# Design review of a minibinder against a DUF4351 domain-containing protein

The target was a DUF4351 domain-containing protein from Cyanobacteriota.

Target sequence: MASIMHWMEEGREKGKHEQAVAMILHQLPWKIGAVKPYLQEEIEALSLSALEDLSIALLKFSDSNDLELWLERTARKIPLSVS

Starting binder sequence: SSEAELREKIEEIKKAVIEFVKENKNDPDFETLKAAALEKIRKKNGGEEGDRLRFQGRKFFRIAEEQL

Every structure and binding outcome here was predicted from a computed model, and none was measured.

1. Carrying p.Asp51Ile/p.Gln56Arg, the binder was predicted to bind worse than the starting design. On the binder's third helix, Asp51 had formed a salt bridge with target Lys36 and rested against target Tyr38, while Gln56 had hydrogen-bonded to target Glu42. The variant could not be placed reliably on the target and was dropped. Losing the acidic group at position 51 may have hurt, but neither change was tested alone.

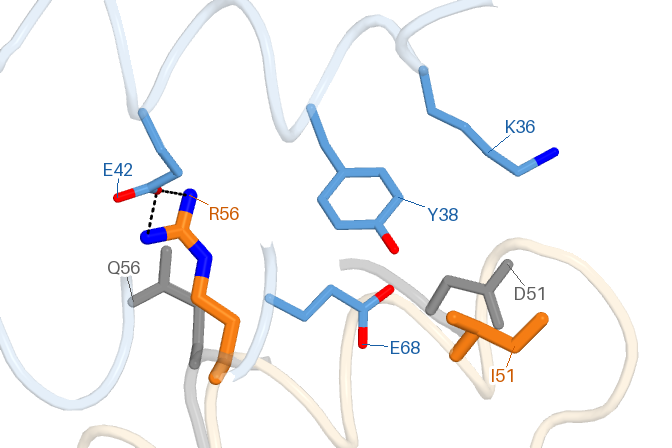
The p.Asp51Ile/p.Gln56Arg changes with target Lys36, Tyr38, Glu42 and Glu68; in close-ups, old side chains are gray, new ones orange and target residues blue. The close-ups each come from a single predicted structure, whose polar contacts are dashed; the text follows the consensus of the predictions, so the two can differ.

2. Against the starting design, p.Phe55Leu/p.Lys59Met/p.Leu68Lys likely lost on predicted binding. Binder Phe55 had sat among target Tyr38, Leu39, Glu42, Glu68 and Leu71. Binder Lys59 had paired with target Glu42, and the binder's terminal Leu68 had touched target Leu80. No dependable complex emerged, so the start was retained. Leucine may have filled the phenylalanine's site poorly, although the other changes could also have been responsible.

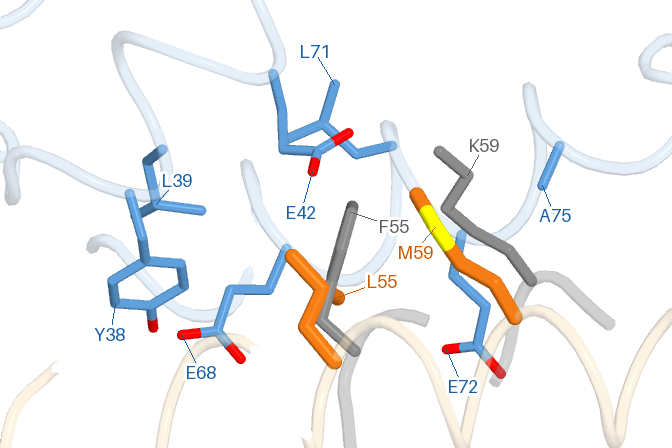
The p.Phe55Leu/p.Lys59Met changes with target Tyr38, Leu39, Glu42, Glu68, Leu71 and Ala75.

3. Judged against the starting design, p.Leu33Lys/p.Ile63Gln conferred improved predicted binding. Binder position 33, on the second helix, made no lasting target contact with either side chain. On the third helix, Ile63 had lain against target Lys77, Ile78 and Leu80. The glutamine stayed against Lys77 and Ile78 and added hydrogen bonds to the backbone of target Ala75 and Arg76. An amide plausibly suited this spot, where a target helix ends and leaves backbone groups available. Both changes were carried forward.

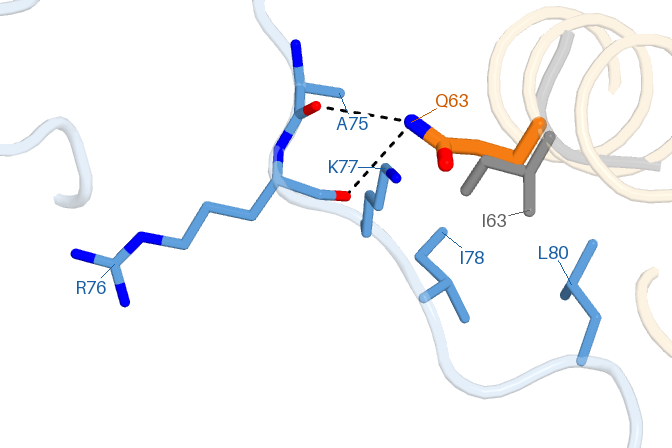
The p.Ile63Gln change with target Ala75, Arg76, Lys77, Ile78 and Leu80.

4. With p.Gln67Ser on the binder, predicted affinity decreased relative to the best design so far. Binder Gln67, at the end of the third helix, had hydrogen-bonded to the backbone of target Ile78 and leaned on target Leu80. Serine only grazed Leu80, and binder Lys14 lost its own contact with that leucine. Serine was probably too short to reach the target's loop, and Gln67 stayed.

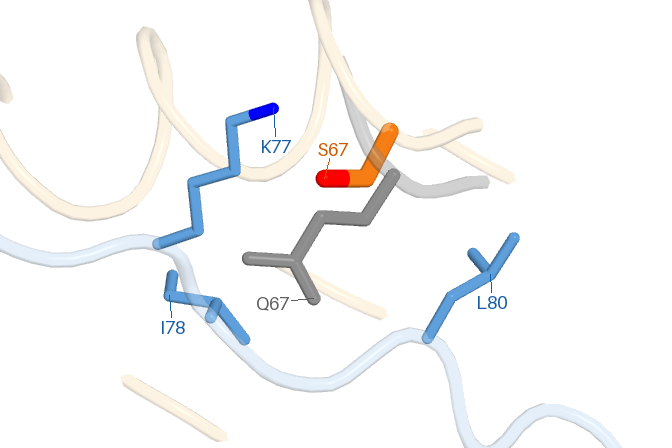
The p.Gln67Ser change beside target Lys77, Ile78 and Leu80.

5. The thing to know about p.Arg62Ala was that it greatly strengthened the predicted interaction over the best design so far. Binder Arg62, on the third helix, had touched target Glu72 and Arg73, bringing its positive charge close to that of Arg73. Alanine kept the Glu72 contact and probably relieved the repulsion. Nearby contacts also shifted: binder Phe60 and Gln63 settled against target Leu80, and binder Lys14 moved its hydrogen bond from the backbone of target Pro79 to that of Ser81. The change was carried forward.

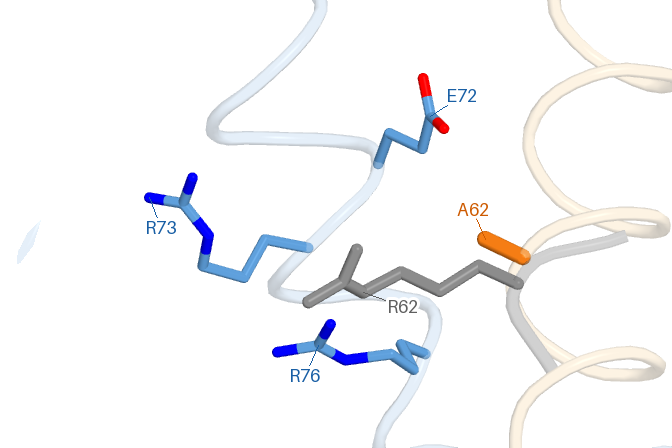
The p.Arg62Ala change with target Glu72, Arg73 and Arg76.

6. Next to the best design so far, the p.Arg58His/p.Lys59Tyr variant was predicted to bind far worse. Midway along the binder's third helix, Arg58 had formed salt bridges with target Glu68 and Glu72, and Lys59 with target Glu42. All were lost, leaving histidine against target Glu72 and tyrosine against target Ala75. Largely neutral rings seemed a poor match for this acidic surface, though the cost could not be divided between them. Neither was kept.

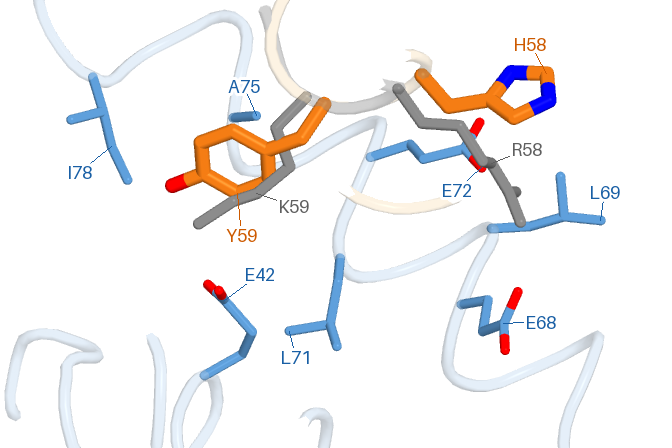
The p.Arg58His/p.Lys59Tyr changes with target Glu42, Glu68, Glu72 and Ala75.

7. Carrying p.Lys59Leu, the binder was predicted to bind about as well as the best design so far. The leucine gave up the salt bridge to target Glu42 but nestled against target Glu42, Glu72 and Ala75. Binder Gln63 also lost its hydrogen bond to the backbone of target Ala75. The added packing may have offset these losses, suggesting that position 59 did not require a charge. Lys59 was retained.

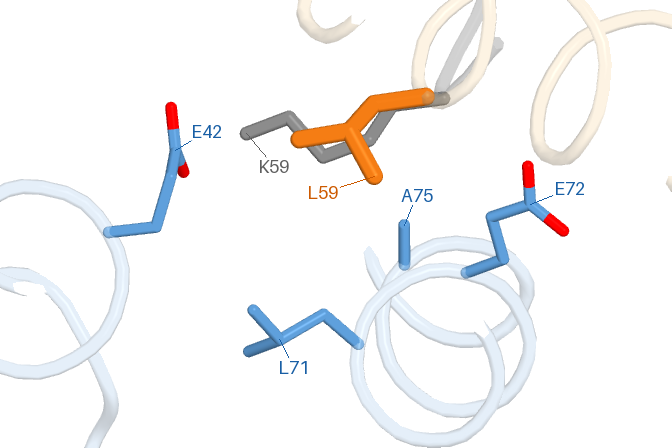
The p.Lys59Leu change among target Glu42, Leu71, Glu72 and Ala75.

8. Against the best design so far, p.Phe55Ile/p.Gln63Arg/p.Glu66Phe likely lost on predicted binding. Binder Ile55 no longer reached target Leu39 and Leu71, and binder Asp51 lost its salt bridge to target Lys36. Binder Arg63 hydrogen-bonded along the target backbone at Ile78, Pro79, Val82 and Ser83, while binder Phe66 lay against target Arg76 and Lys77. The new loop contacts may not have made up for poorer hydrophobic packing at position 55, but no change was isolated. The set was discarded.

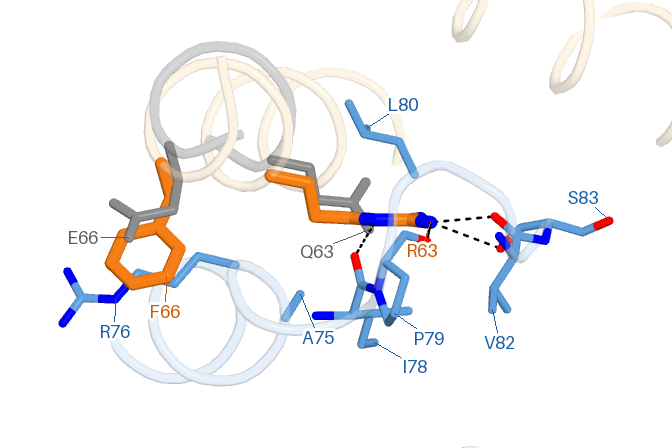
The p.Gln63Arg/p.Glu66Phe changes with target Arg76, Ile78, Pro79, Val82 and Ser83.

9. Judged against the best design so far, p.Asp51Trp/p.Phe55His/p.Gln63Glu conferred greatly diminished predicted binding. The variant had no trustworthy bound arrangement, so only the earlier contacts offered clues. Tryptophan removed the charge that had paired with target Lys36, and histidine put a polar ring where phenylalanine had met target Leu39 and Leu71. Glutamate, unlike glutamine, could not donate hydrogen bonds to the target backbone. Any of these might have contributed, and none was kept.

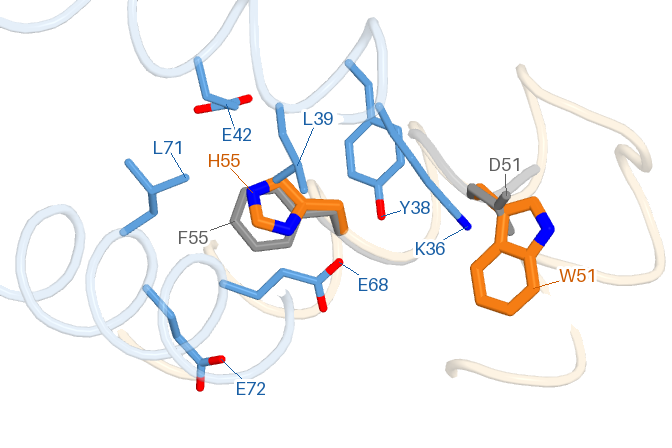
The p.Asp51Trp/p.Phe55His changes laid onto the earlier design's pose, with target Lys36, Tyr38, Leu39, Glu42, Glu68 and Leu71.

10. With p.Glu11His/p.Glu48Val on the binder, predicted affinity roughly matched that of the best design so far. Binder position 11, on the first helix, only brushed target Ser83 before and after. Binder Glu48, on the third, had touched target Pro37 and Tyr38 and hydrogen-bonded to the Tyr38 backbone, whereas valine scarcely reached Tyr38. These contacts at the edge of the interface apparently mattered little. The changes were not adopted.

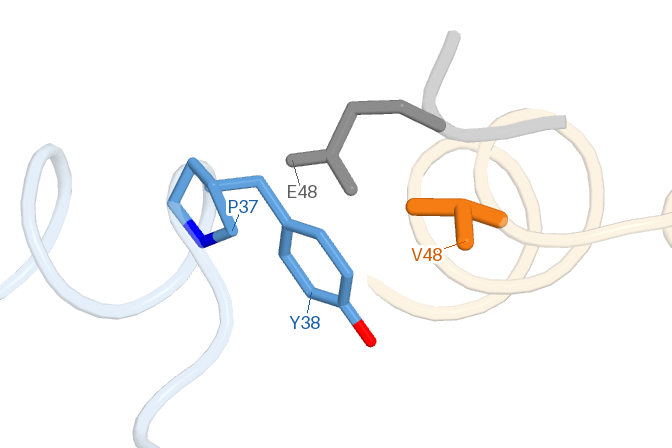
The p.Glu48Val change beside target Pro37 and Tyr38.

11. The thing to know about p.Asp51Tyr/p.Gln63Val was that it greatly weakened the predicted interaction relative to the best design so far. Binder Gln63 had hydrogen-bonded to the backbone of target Ala75 and Ile78, which a valine side chain cannot do. Tyrosine likewise could not reproduce the salt bridge from binder Asp51 to target Lys36. Without a reliable model of the complex, these remained possible causes only, and both changes were dropped.

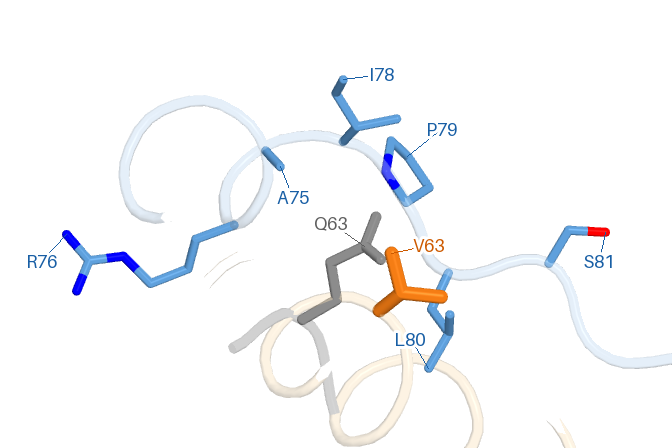
The p.Gln63Val change laid onto the earlier design's pose, with target Ala75, Arg76, Ile78 and Leu80.

12. Next to the best design so far, the p.Asp51Ile/p.Gln56His/p.Lys59Tyr variant was predicted to bind far worse. It replaced the binder's salt-bridge partners for target Lys36 and Glu42, along with the glutamine that had hydrogen-bonded to Glu42. Its position on the target was too uncertain to show new contacts. Disturbing these polar pairings together may have been the cause, and the variant was set aside.

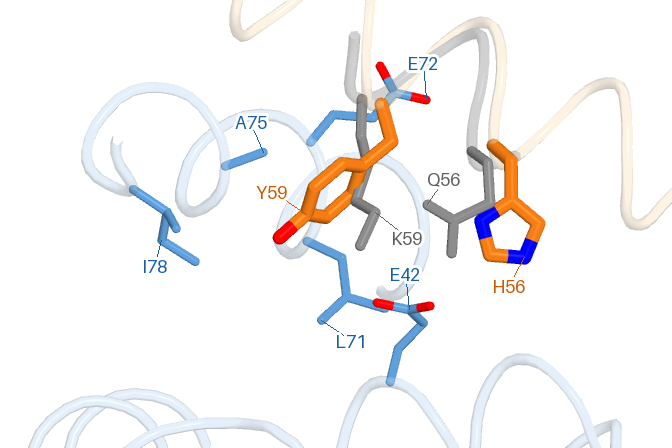
The p.Gln56His/p.Lys59Tyr changes with target Glu42, Leu71, Glu72, Ala75 and Ile78.

13. Carrying p.Glu31Lys/p.Gln56Lys/p.Glu66Ala, the binder was predicted to bind better than the best design so far. At binder position 56, the hydrogen bond to target Glu42 became a salt bridge. Binder Ala66 touched target Arg76 as the glutamate had, and position 31, on the binder's second helix, still made no stable contact. Binder Glu11 gained a hydrogen bond to target Ser83, while binder Asp51 and Gln63 lost their polar links to target Lys36 and Ala75, respectively. The new salt bridge was a plausible source of the gain, although each change also made the binder more positive toward an acidic site. All three were carried forward.

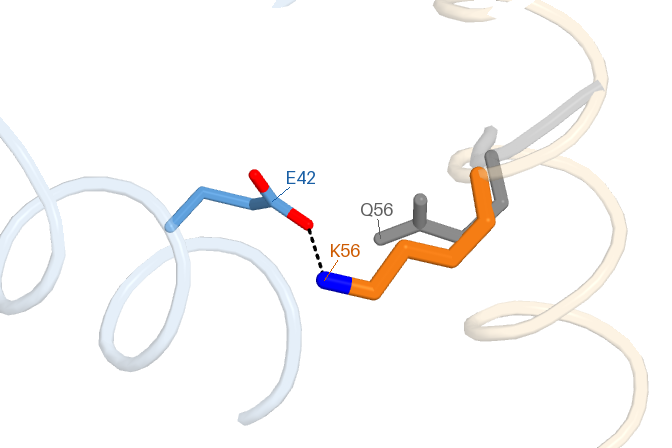
The p.Gln56Lys change beside target Glu42.

14. Against the best design so far, p.Ser2Leu likely tied on predicted binding. Position 2 lay in the loop at the binder's N-terminus, and neither serine nor leucine engaged the target consistently. The added hydrophobic surface presumably had no partner there, and Ser2 remained.

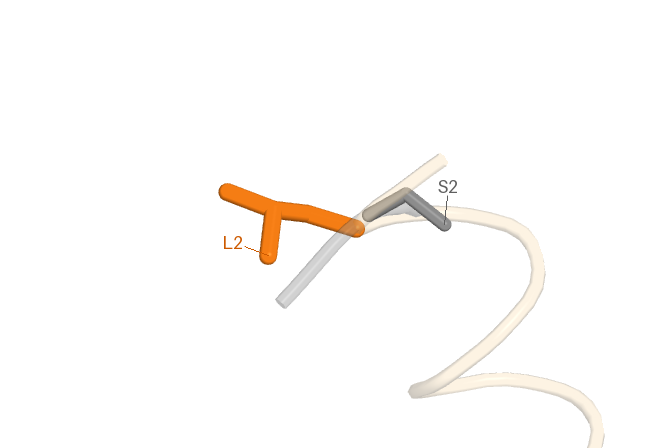
The p.Ser2Leu change, with no target residue near enough to be drawn.

15. Judged against the best design so far, which now carried Lys56, p.Lys59Leu conferred essentially no change in predicted binding. Leucine again gave up the salt bridge to target Glu42, staying against target Glu42 and Ala75 and adding target Leu71 and Glu72. Binder Lys56 gained packing against Glu42, while some outlying contacts disappeared, including the hydrogen bond from binder Glu11 to target Ser83. Packing again seemed to compensate for charge, and the change was not adopted.

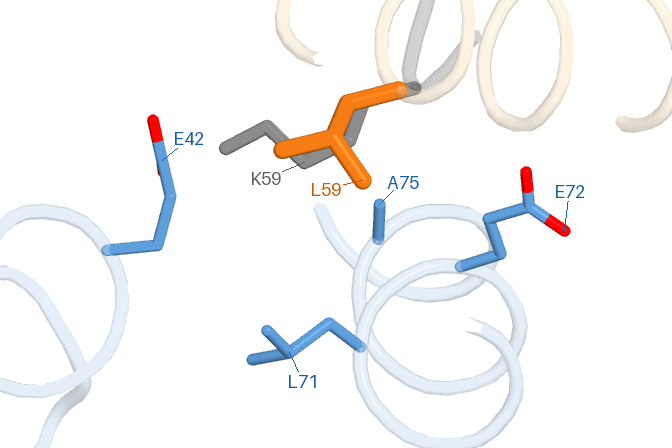
The p.Lys59Leu change with target Glu42, Leu71, Glu72 and Ala75.

16. With p.Lys15Ala/p.Asn24His/p.Lys59Leu on the binder, predicted affinity stayed close to that of the best design so far. On the binder's first helix, Ala15 lost only a glancing contact with target Ser83, and position 24 had no persistent target contact in either form. Binder Leu59 once more traded the salt bridge for packing among target Glu42, Leu71, Glu72 and Ala75. The first-helix changes thus appeared to add little to the leucine alone, and none of the three was kept.

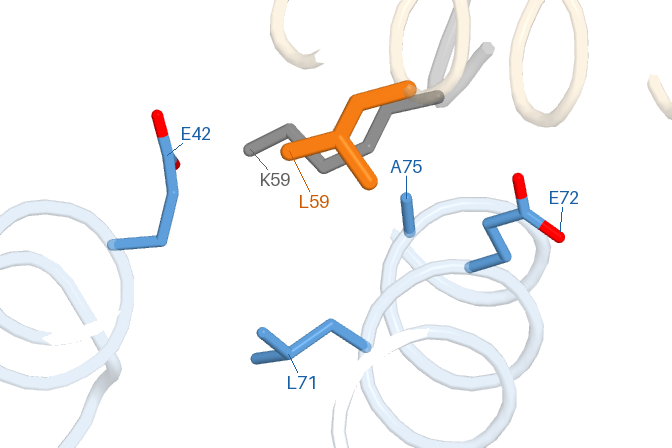
The p.Lys59Leu change in this variant, surrounded by target Glu42, Leu71, Glu72 and Ala75.

17. The thing to know about p.Gln63Asp was that it greatly weakened the predicted interaction relative to the best design so far. Binder Gln63 had rested against target Ala75 and Leu80 and hydrogen-bonded to the backbone of target Ile78. This change alone left the binder without a credible placement on the target. Aspartate, being shorter, negatively charged and unable to donate a hydrogen bond, was probably ill suited to a site lined with backbone carbonyls and nonpolar side chains. Gln63 was retained.

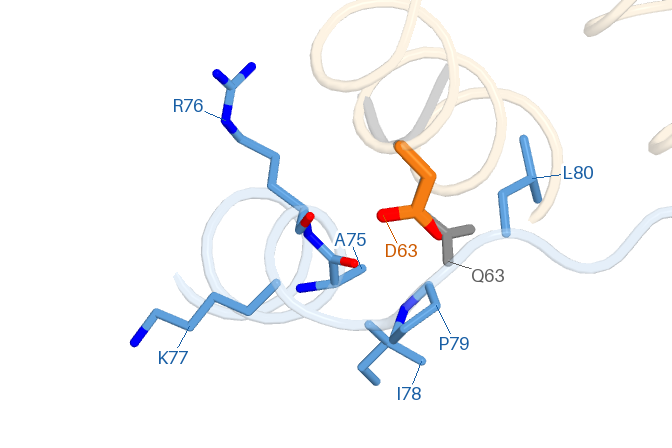
The p.Gln63Asp change laid onto the earlier design's pose, with target Ala75 through Leu80.

The best design overall was variant 13, which carried p.Glu31Lys/p.Leu33Lys/p.Gln56Lys/p.Arg62Ala/p.Ile63Gln/p.Glu66Ala relative to the start. It was predicted to bind far better than the starting design, and its interface was modelled with confidence.

Final binder sequence: SSEAELREKIEEIKKAVIEFVKENKNDPDFKTKKAAALEKIRKKNGGEEGDRLRFKGRKFFAQAEAQL

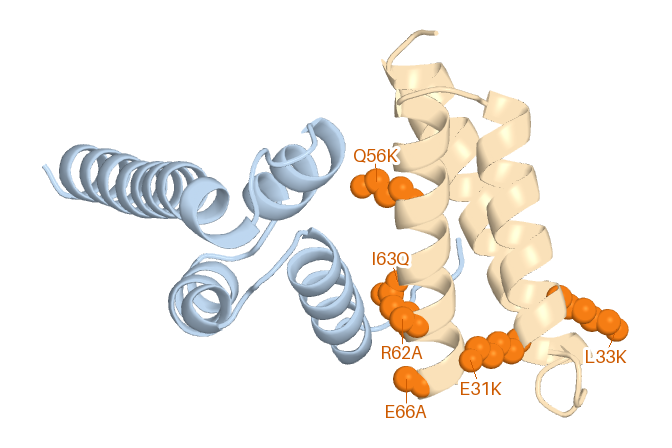
The whole final complex, with the target in pale blue, the binder in pale orange and side chains that differ from the start as orange spheres.

The predictions favored a binder whose third helix lay across the target's helical surface and the adjoining C-terminal loop. On the helical surface, they favored a large hydrophobic ring at binder position 55, where phenylalanine reached target Tyr38, Leu39 and Leu71. Positive binder side chains surrounded it: Arg52 paired with target Glu41, Lys56 and Lys59 with target Glu42, and Arg58 with target Glu68 and Glu72. Leucine served about as well as lysine at position 59.

Toward the loop, the predictions favored a small neutral residue at binder position 62 and glutamines at 63 and 67, long enough to hydrogen-bond to the target backbone. Binder Lys14, Ile18, Phe60 and Gln63 gathered around target Leu80.

The clearest things to avoid in the binder, each shown by a single change, were arginine at 62 beside target Arg73, aspartate at 63 and the short serine at 67. The predictions also disfavored every variant that replaced binder Asp51, Phe55 or Arg58 or put tyrosine at 59, though those changes always came with others. Binder Asp51 ended up resting on target Tyr38 without its salt bridge, so that pairing itself appeared dispensable.